Client: The target is a DUF3168 domain-containing protein from Nocardiaceae, and the sequence may be only one domain of it. The binder is a minibinder of 94 residues.
Target sequence: MTDLIVPASAETVLATLIREQMPAHLDVWVGTETPSPRTNPGHTLKVRVSRTPGGGMASHGQTDHVFALLECWADTEDEADDLAAVVRAIMKSSRSRTVLGCFIRWWKETSGPYRWPDESNQERYQFTGELLLKIG
Starting binder sequence: MSEEERERIRQEQLKMVRLVIKYAFEFVRANPEKVKLGGGLENSENSRELLEFIVNDGEVLTLDDMLDYVYFFFSSYPGWKELLEYIKKKVEEN
What does the binding site look like?

Consultant: It is a mostly stranded surface, rich in positive charge. The target offers R95, R105, K108 and K134, with F103, W106 and L132 as greasy or aromatic ground and H60 and H65 towards one side. The binder meets it with helices 2 and 3. Its E49 pairs with the target's R95, its D65 with R105, and its F72 lies among H65, W106, K108, E130 and L132. Every structure here, and every gain, loss or tie, is a computed estimate and not a laboratory measurement.

Client: The starting design is the first template. Take T62S, in a binder loop. T62 has no steady target contact.

Consultant: The variant is predicted to bind about as well as the template, which stays. S62 touches nothing steadily either. The swap keeps a small hydroxyl side chain away from the target, which probably explains the tie, although the binder's L50 no longer packs on W106 in the model.

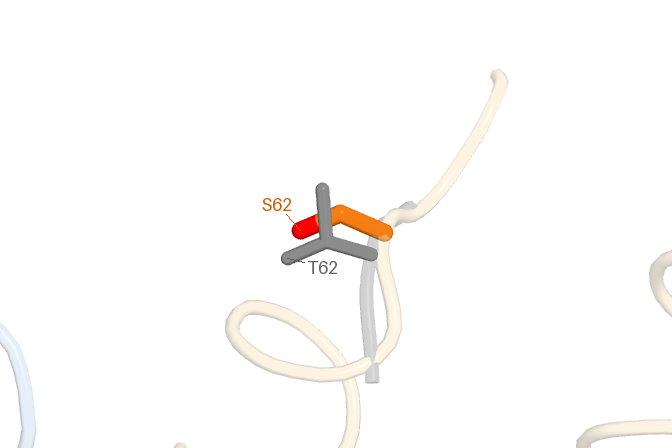
The binder mutation T62S, with the old side chain in gray and the new one in orange; no target residue (blue) is close enough to be drawn. Here and below, any dashes link polar atoms that lie close in one sampled model; a bond that most other predictions lack is treated as absent in the text.

Client: Next, F53Y + Y69E. On helix 2, F53 packs on the target's R95, S96 and F103. On helix 3, Y69 packs on R105, W106 and L132.

Consultant: This is a much poorer predicted binder, and the model no longer places either new residue with confidence. Y69E gives up an aromatic ring that lay against W106 and L132, a likely cost, but the pair can't be separated here.

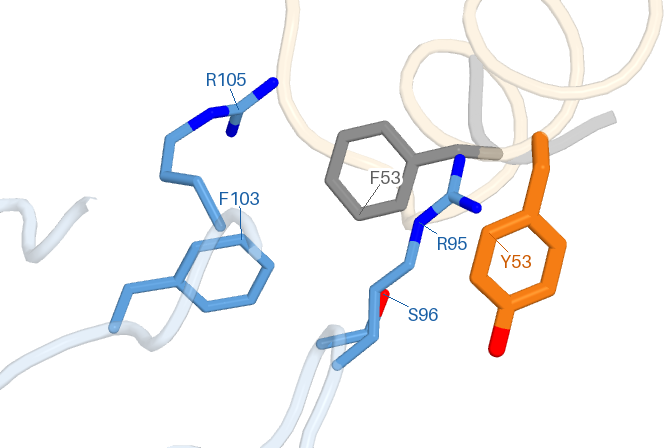
The binder mutation F53Y, with the target's R95, S96, F103 and R105.

Client: And D64E + Y71L, both on helix 3? D64 packs on the target's H60, while Y71 packs on A58 and H65 and hydrogen-bonds to H65.

Consultant: The variant comes out behind in the prediction, so the template holds. E64 and L71 keep only faint contact with those same target residues. Leucine can't replace tyrosine's hydrogen bond, which may be part of the loss, though D64E could contribute too.

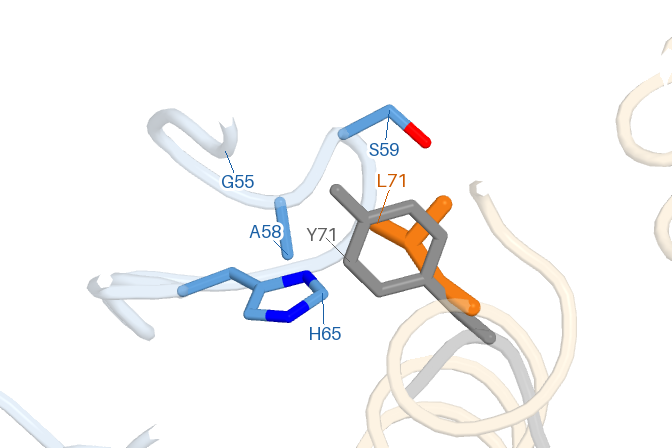
The binder mutation Y71L, with the target's G55, A58, S59 and H65.

Client: F53L + D57W, both on helix 2. F53 has the contacts already described, and D57 only grazes the target's S96 and F103.

Consultant: The modelled interface deteriorates. L53 finds no steady contact and W57 only grazes S96. Elsewhere, the binder's E49 loses its salt bridge with R95, and L50 its packing on W106. Leucine lacks the flat ring of phenylalanine, and tryptophan is far bulkier than aspartate; either change could be responsible.

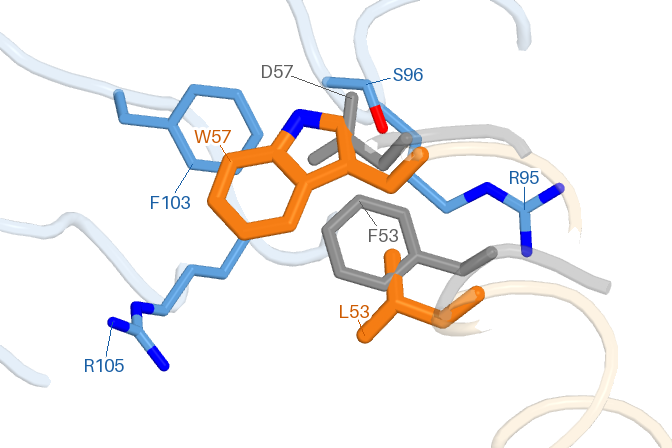
The binder mutations F53L and D57W, with the target's R95, S96, F103 and R105.

Client: Now Y69W by itself, at the tyrosine that packs on the target's R105, W106 and L132.

Consultant: It is predicted to bind far worse, with no reliable placement for W69. An aromatic ring alone evidently isn't enough at this position. Tryptophan is larger and lacks tyrosine's hydroxyl, so size or polarity may be the problem.

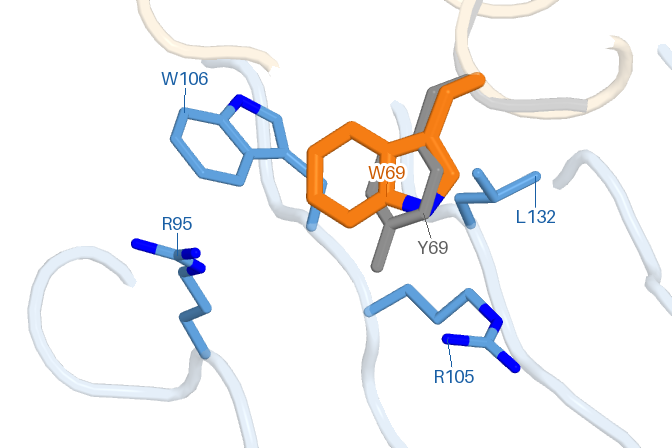
The binder mutation Y69W, with the target's R95, R105, W106 and L132.

Client: D65V removes a negative charge on helix 3, where D65 forms a salt bridge with the target's R105.

Consultant: The prediction puts it level with the template, which is kept. V65 packs on R105, and the binder's D68 forms a salt bridge with that arginine, perhaps making up for the lost charge. The tie hides some losses: E49 lets go of R95 and W106, and F53 of S96.

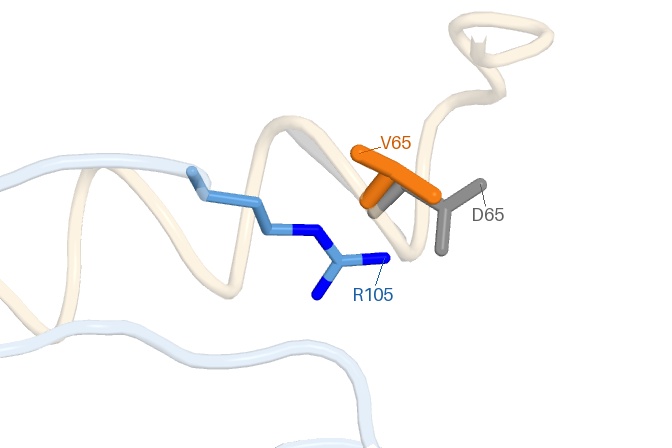
The binder mutation D65V, with the target's R105.

Client: F72L, then. F72 packs on the target's H65, W106, K108, E130, L131 and L132, and its backbone hydrogen-bonds to K108.

Consultant: The modelled interface deteriorates badly, and L72 has no dependable position. Leucine is greasy too, but smaller and without a ring, so it probably fills this broad contact less well.

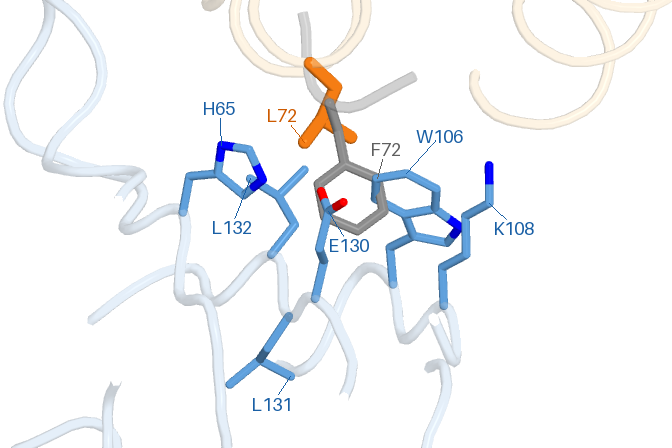
The binder mutation F72L, with the target's H65, W106, K108, E130, L131 and L132.

Client: E49Y + Y69Q? E49 forms a salt bridge with the target's R95 and packs on W106; Y69 is the tyrosine from before.

Consultant: Another much poorer predicted binder. Y49 still packs on W106 but has no charge to offer R95, and Q69 keeps only L132. F53 also loses R95 and S96. Lost charge and lost aromatic surface are both plausible causes, and the pair doesn't tell them apart.

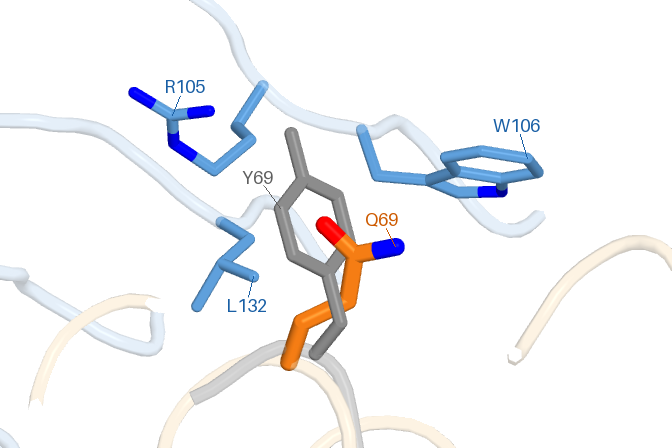
The binder mutation Y69Q, with the target's R105, W106 and L132.

Client: S75Q, on helix 3. S75 only brushes the target's H65.

Consultant: It comes out behind in the prediction, even though Q75 packs on H65 more firmly than serine did. The contacts don't explain the loss; they show only that an added contact need not help.

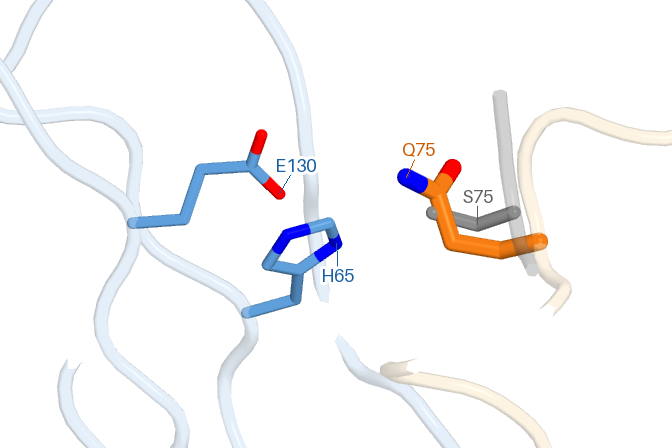
The binder mutation S75Q, with the target's H65 and E130.

Client: N46F puts an aromatic on helix 2, where N46 lightly touches the target's W106.

Consultant: The variant is predicted to bind worse. F46 makes no steady contact, while the binder's L50 loses W106 and F53 loses S96. The larger ring may disturb its neighbours without finding a place of its own.

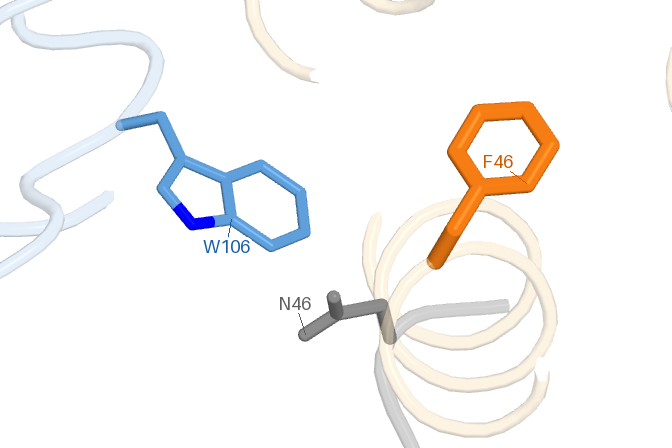
The binder mutation N46F, with the target's W106.

Client: D64N + Y71K returns to two helix 3 positions. In the template, which is still the starting design, D64 packs on the target's H60, and Y71 packs on A58 and H65 with a hydrogen bond to H65.

Consultant: This one is a better predicted binder and becomes the new template. Oddly, neither N64 nor K71 holds a steady contact. Instead the whole pose shifts: the binder's N46 packs on W106, I54 on R105, and D57 forms a salt bridge with K134. In exchange, F53 loses R95 and S96, and D65 its salt bridge with R105. Why these two mutations favor that pose isn't clear from the contacts, nor is their individual share.

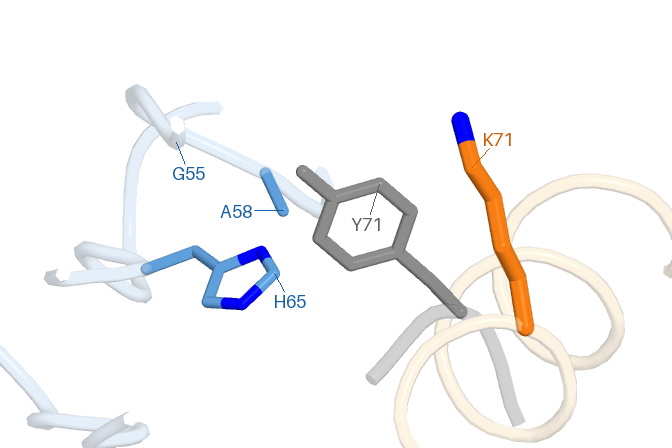
The binder mutation Y71K, with the target's G55, A58 and H65.

Client: On that new template, R18A + E59D. R18, on helix 1, has no steady target contact; E59, in a loop, forms a salt bridge with the target's R105.

Consultant: The variant falls behind the template in the prediction. A18 touches nothing, while D59 packs on F103 and K134 and pairs with K134 instead of R105. The pose moves again, and N46 and E49 both lose W106. Aspartate is shorter than glutamate, which may explain the change of partner, but R18A could also play a part.

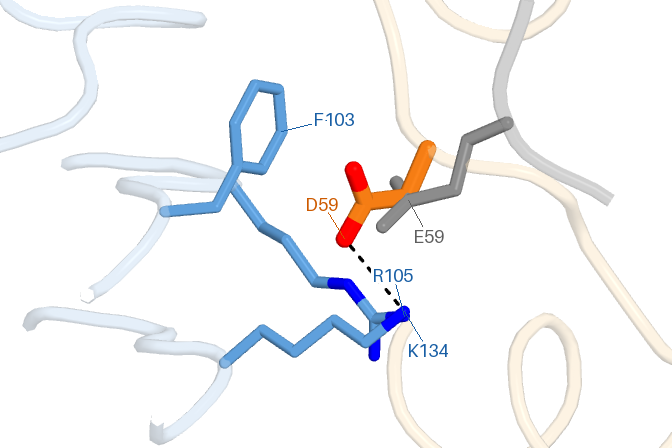
The binder mutation E59D, with the old binder laid onto the new pose and the target's F103, R105 and K134.

Client: E49L + D65I replaces two acids. E49 still pairs with the target's R95 and packs on W106; D65 now hydrogen-bonds to H60.

Consultant: It is predicted to bind far worse, with neither new side chain confidently placed. Both mutations remove negative charge from a positively charged site, a likely handicap. D65V was tolerated in the earlier pose, which hints at E49L as the costlier change without proving it.

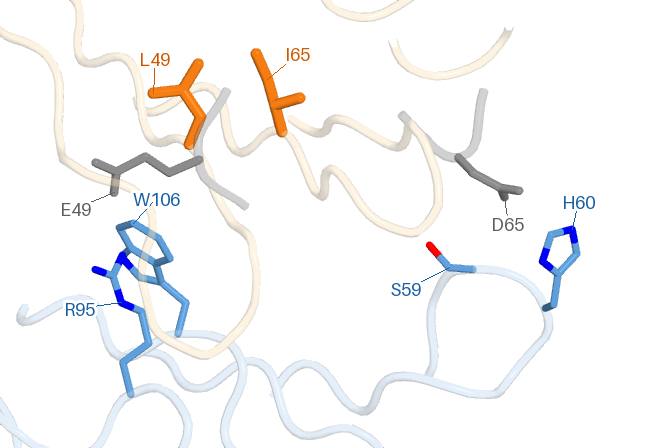
The binder mutations E49L and D65I, laid onto the earlier design's pose, with the target's S59, H60, R95 and W106.

Client: L50Y, on helix 2, where L50 packs on the target's W106.

Consultant: A much poorer predicted binder, and the model gives Y50 no trustworthy position. Tyrosine is bulkier and more polar than leucine, so it probably suits this greasy contact less well.

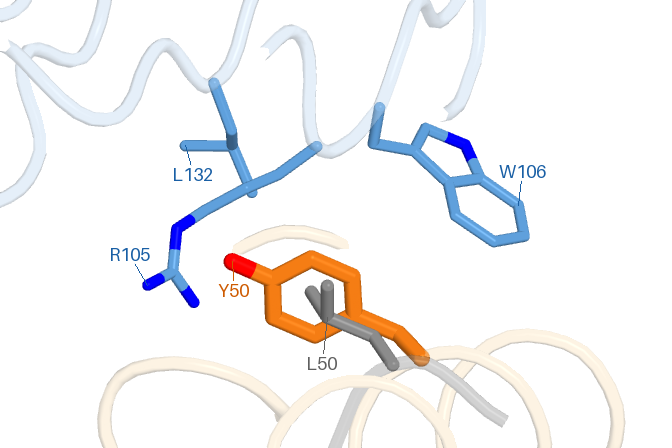
The binder mutation L50Y, with the target's R105, W106 and L132.

Client: F72T + F73M, side by side on helix 3. F72 packs on the target's H65, W106, K108, E130 and L132, with its backbone hydrogen bond to K108; F73 packs on W106.

Consultant: The modelled interface deteriorates sharply and the pose shifts. T72 moves to G55, G56 and H65, with hydrogen bonds to G55 (backbone to backbone) and H65, and M73 packs on H65. E49 trades R95 for K108. New hydrogen bonds don't make up for the change, perhaps because two aromatic rings have left W106.

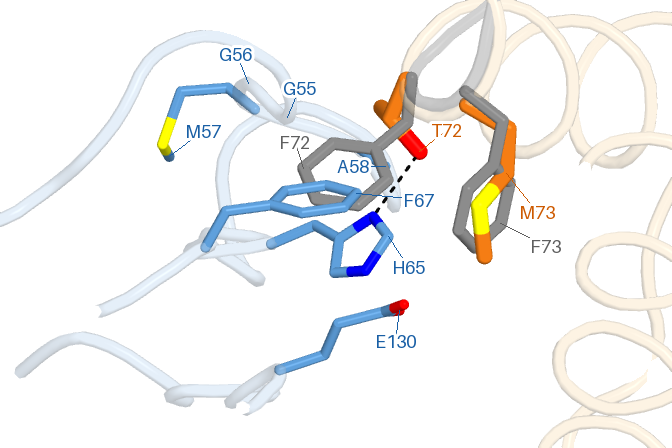
The binder mutations F72T and F73M, with the old binder laid onto the new pose and the target's G55, G56, M57, A58, H65, F67 and E130.

Client: Last, F53E. In the current template, F53 packs only on the target's F103.

Consultant: The variant comes out ahead in the prediction and takes over as the template. E53 still packs on F103 and adds a salt bridge with R105. The binder's D57 switches its salt bridge from K134 to R105, L50 gains packing on L132, and Y69 loses a hydrogen bond to R105. A negative charge beside an arginine is the likely benefit.

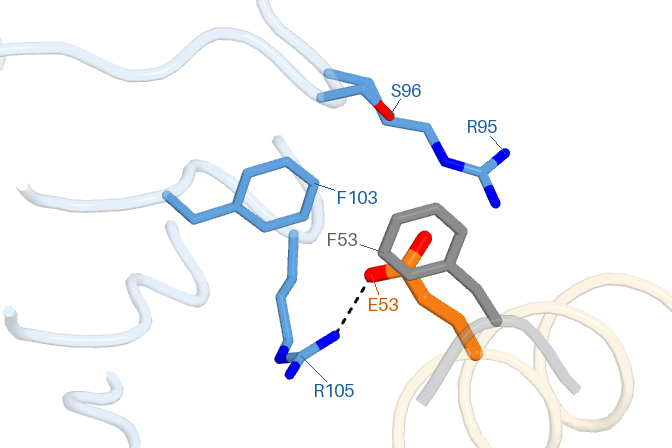
The binder mutation F53E, with the target's R95, S96, F103 and R105.

Client: So which design finishes on top?

Consultant: That last variant, which carries F53E, D64N and Y71K. It is predicted to bind far better than the starting design, and its modelled interface is confident.
Final binder sequence: MSEEERERIRQEQLKMVRLVIKYAFEFVRANPEKVKLGGGLENSENSRELLEEIVNDGEVLTLNDMLDYVKFFFSSYPGWKELLEYIKKKVEEN

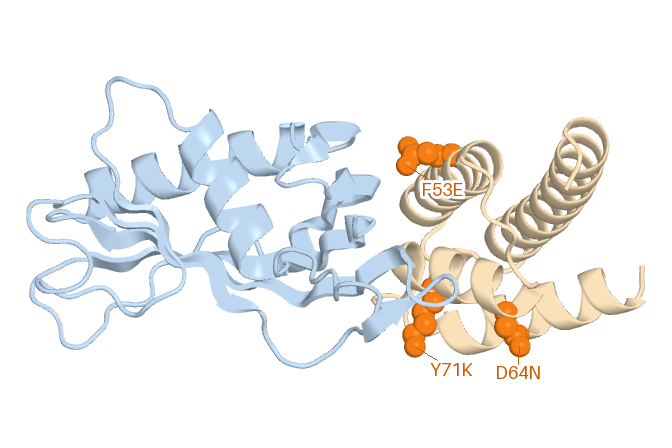
The whole final complex, with the target in pale blue, the binder in pale orange and the side chains that differ from the start as orange spheres.

Client: What does this target want from a binder?

Consultant: The predictions favor an aromatic and greasy core ringed by acids.

For the core, keep F72 against the target's W106, K108 and L132: leucine fails there alone, and threonine fails alongside F73M. Keep Y69 too, since tryptophan fails alone, and glutamate and glutamine fail in pairs. L50 should stay a leucine, as tyrosine does badly. F73 packs on W106, but it was changed only together with F72, so its own weight is unknown.

For the rim, offer acids to the arginines. E49 pairs with R95, and both variants that replace it do far worse, though each carries a second mutation. E53, D57 and E59 all pair with R105 in the final model. Glutamate at 53 is favored in the shifted pose; tyrosine and leucine there were tried only in pairs, in the earlier one. Shortening E59 looks risky, with R18A as a confounder.

Avoid a bulky aromatic at N46 and a longer side chain at S75. T62 tolerates serine, and D65 tolerated valine in the first pose. N64 and K71 are worth keeping as a pair, although the contacts don't show why they help.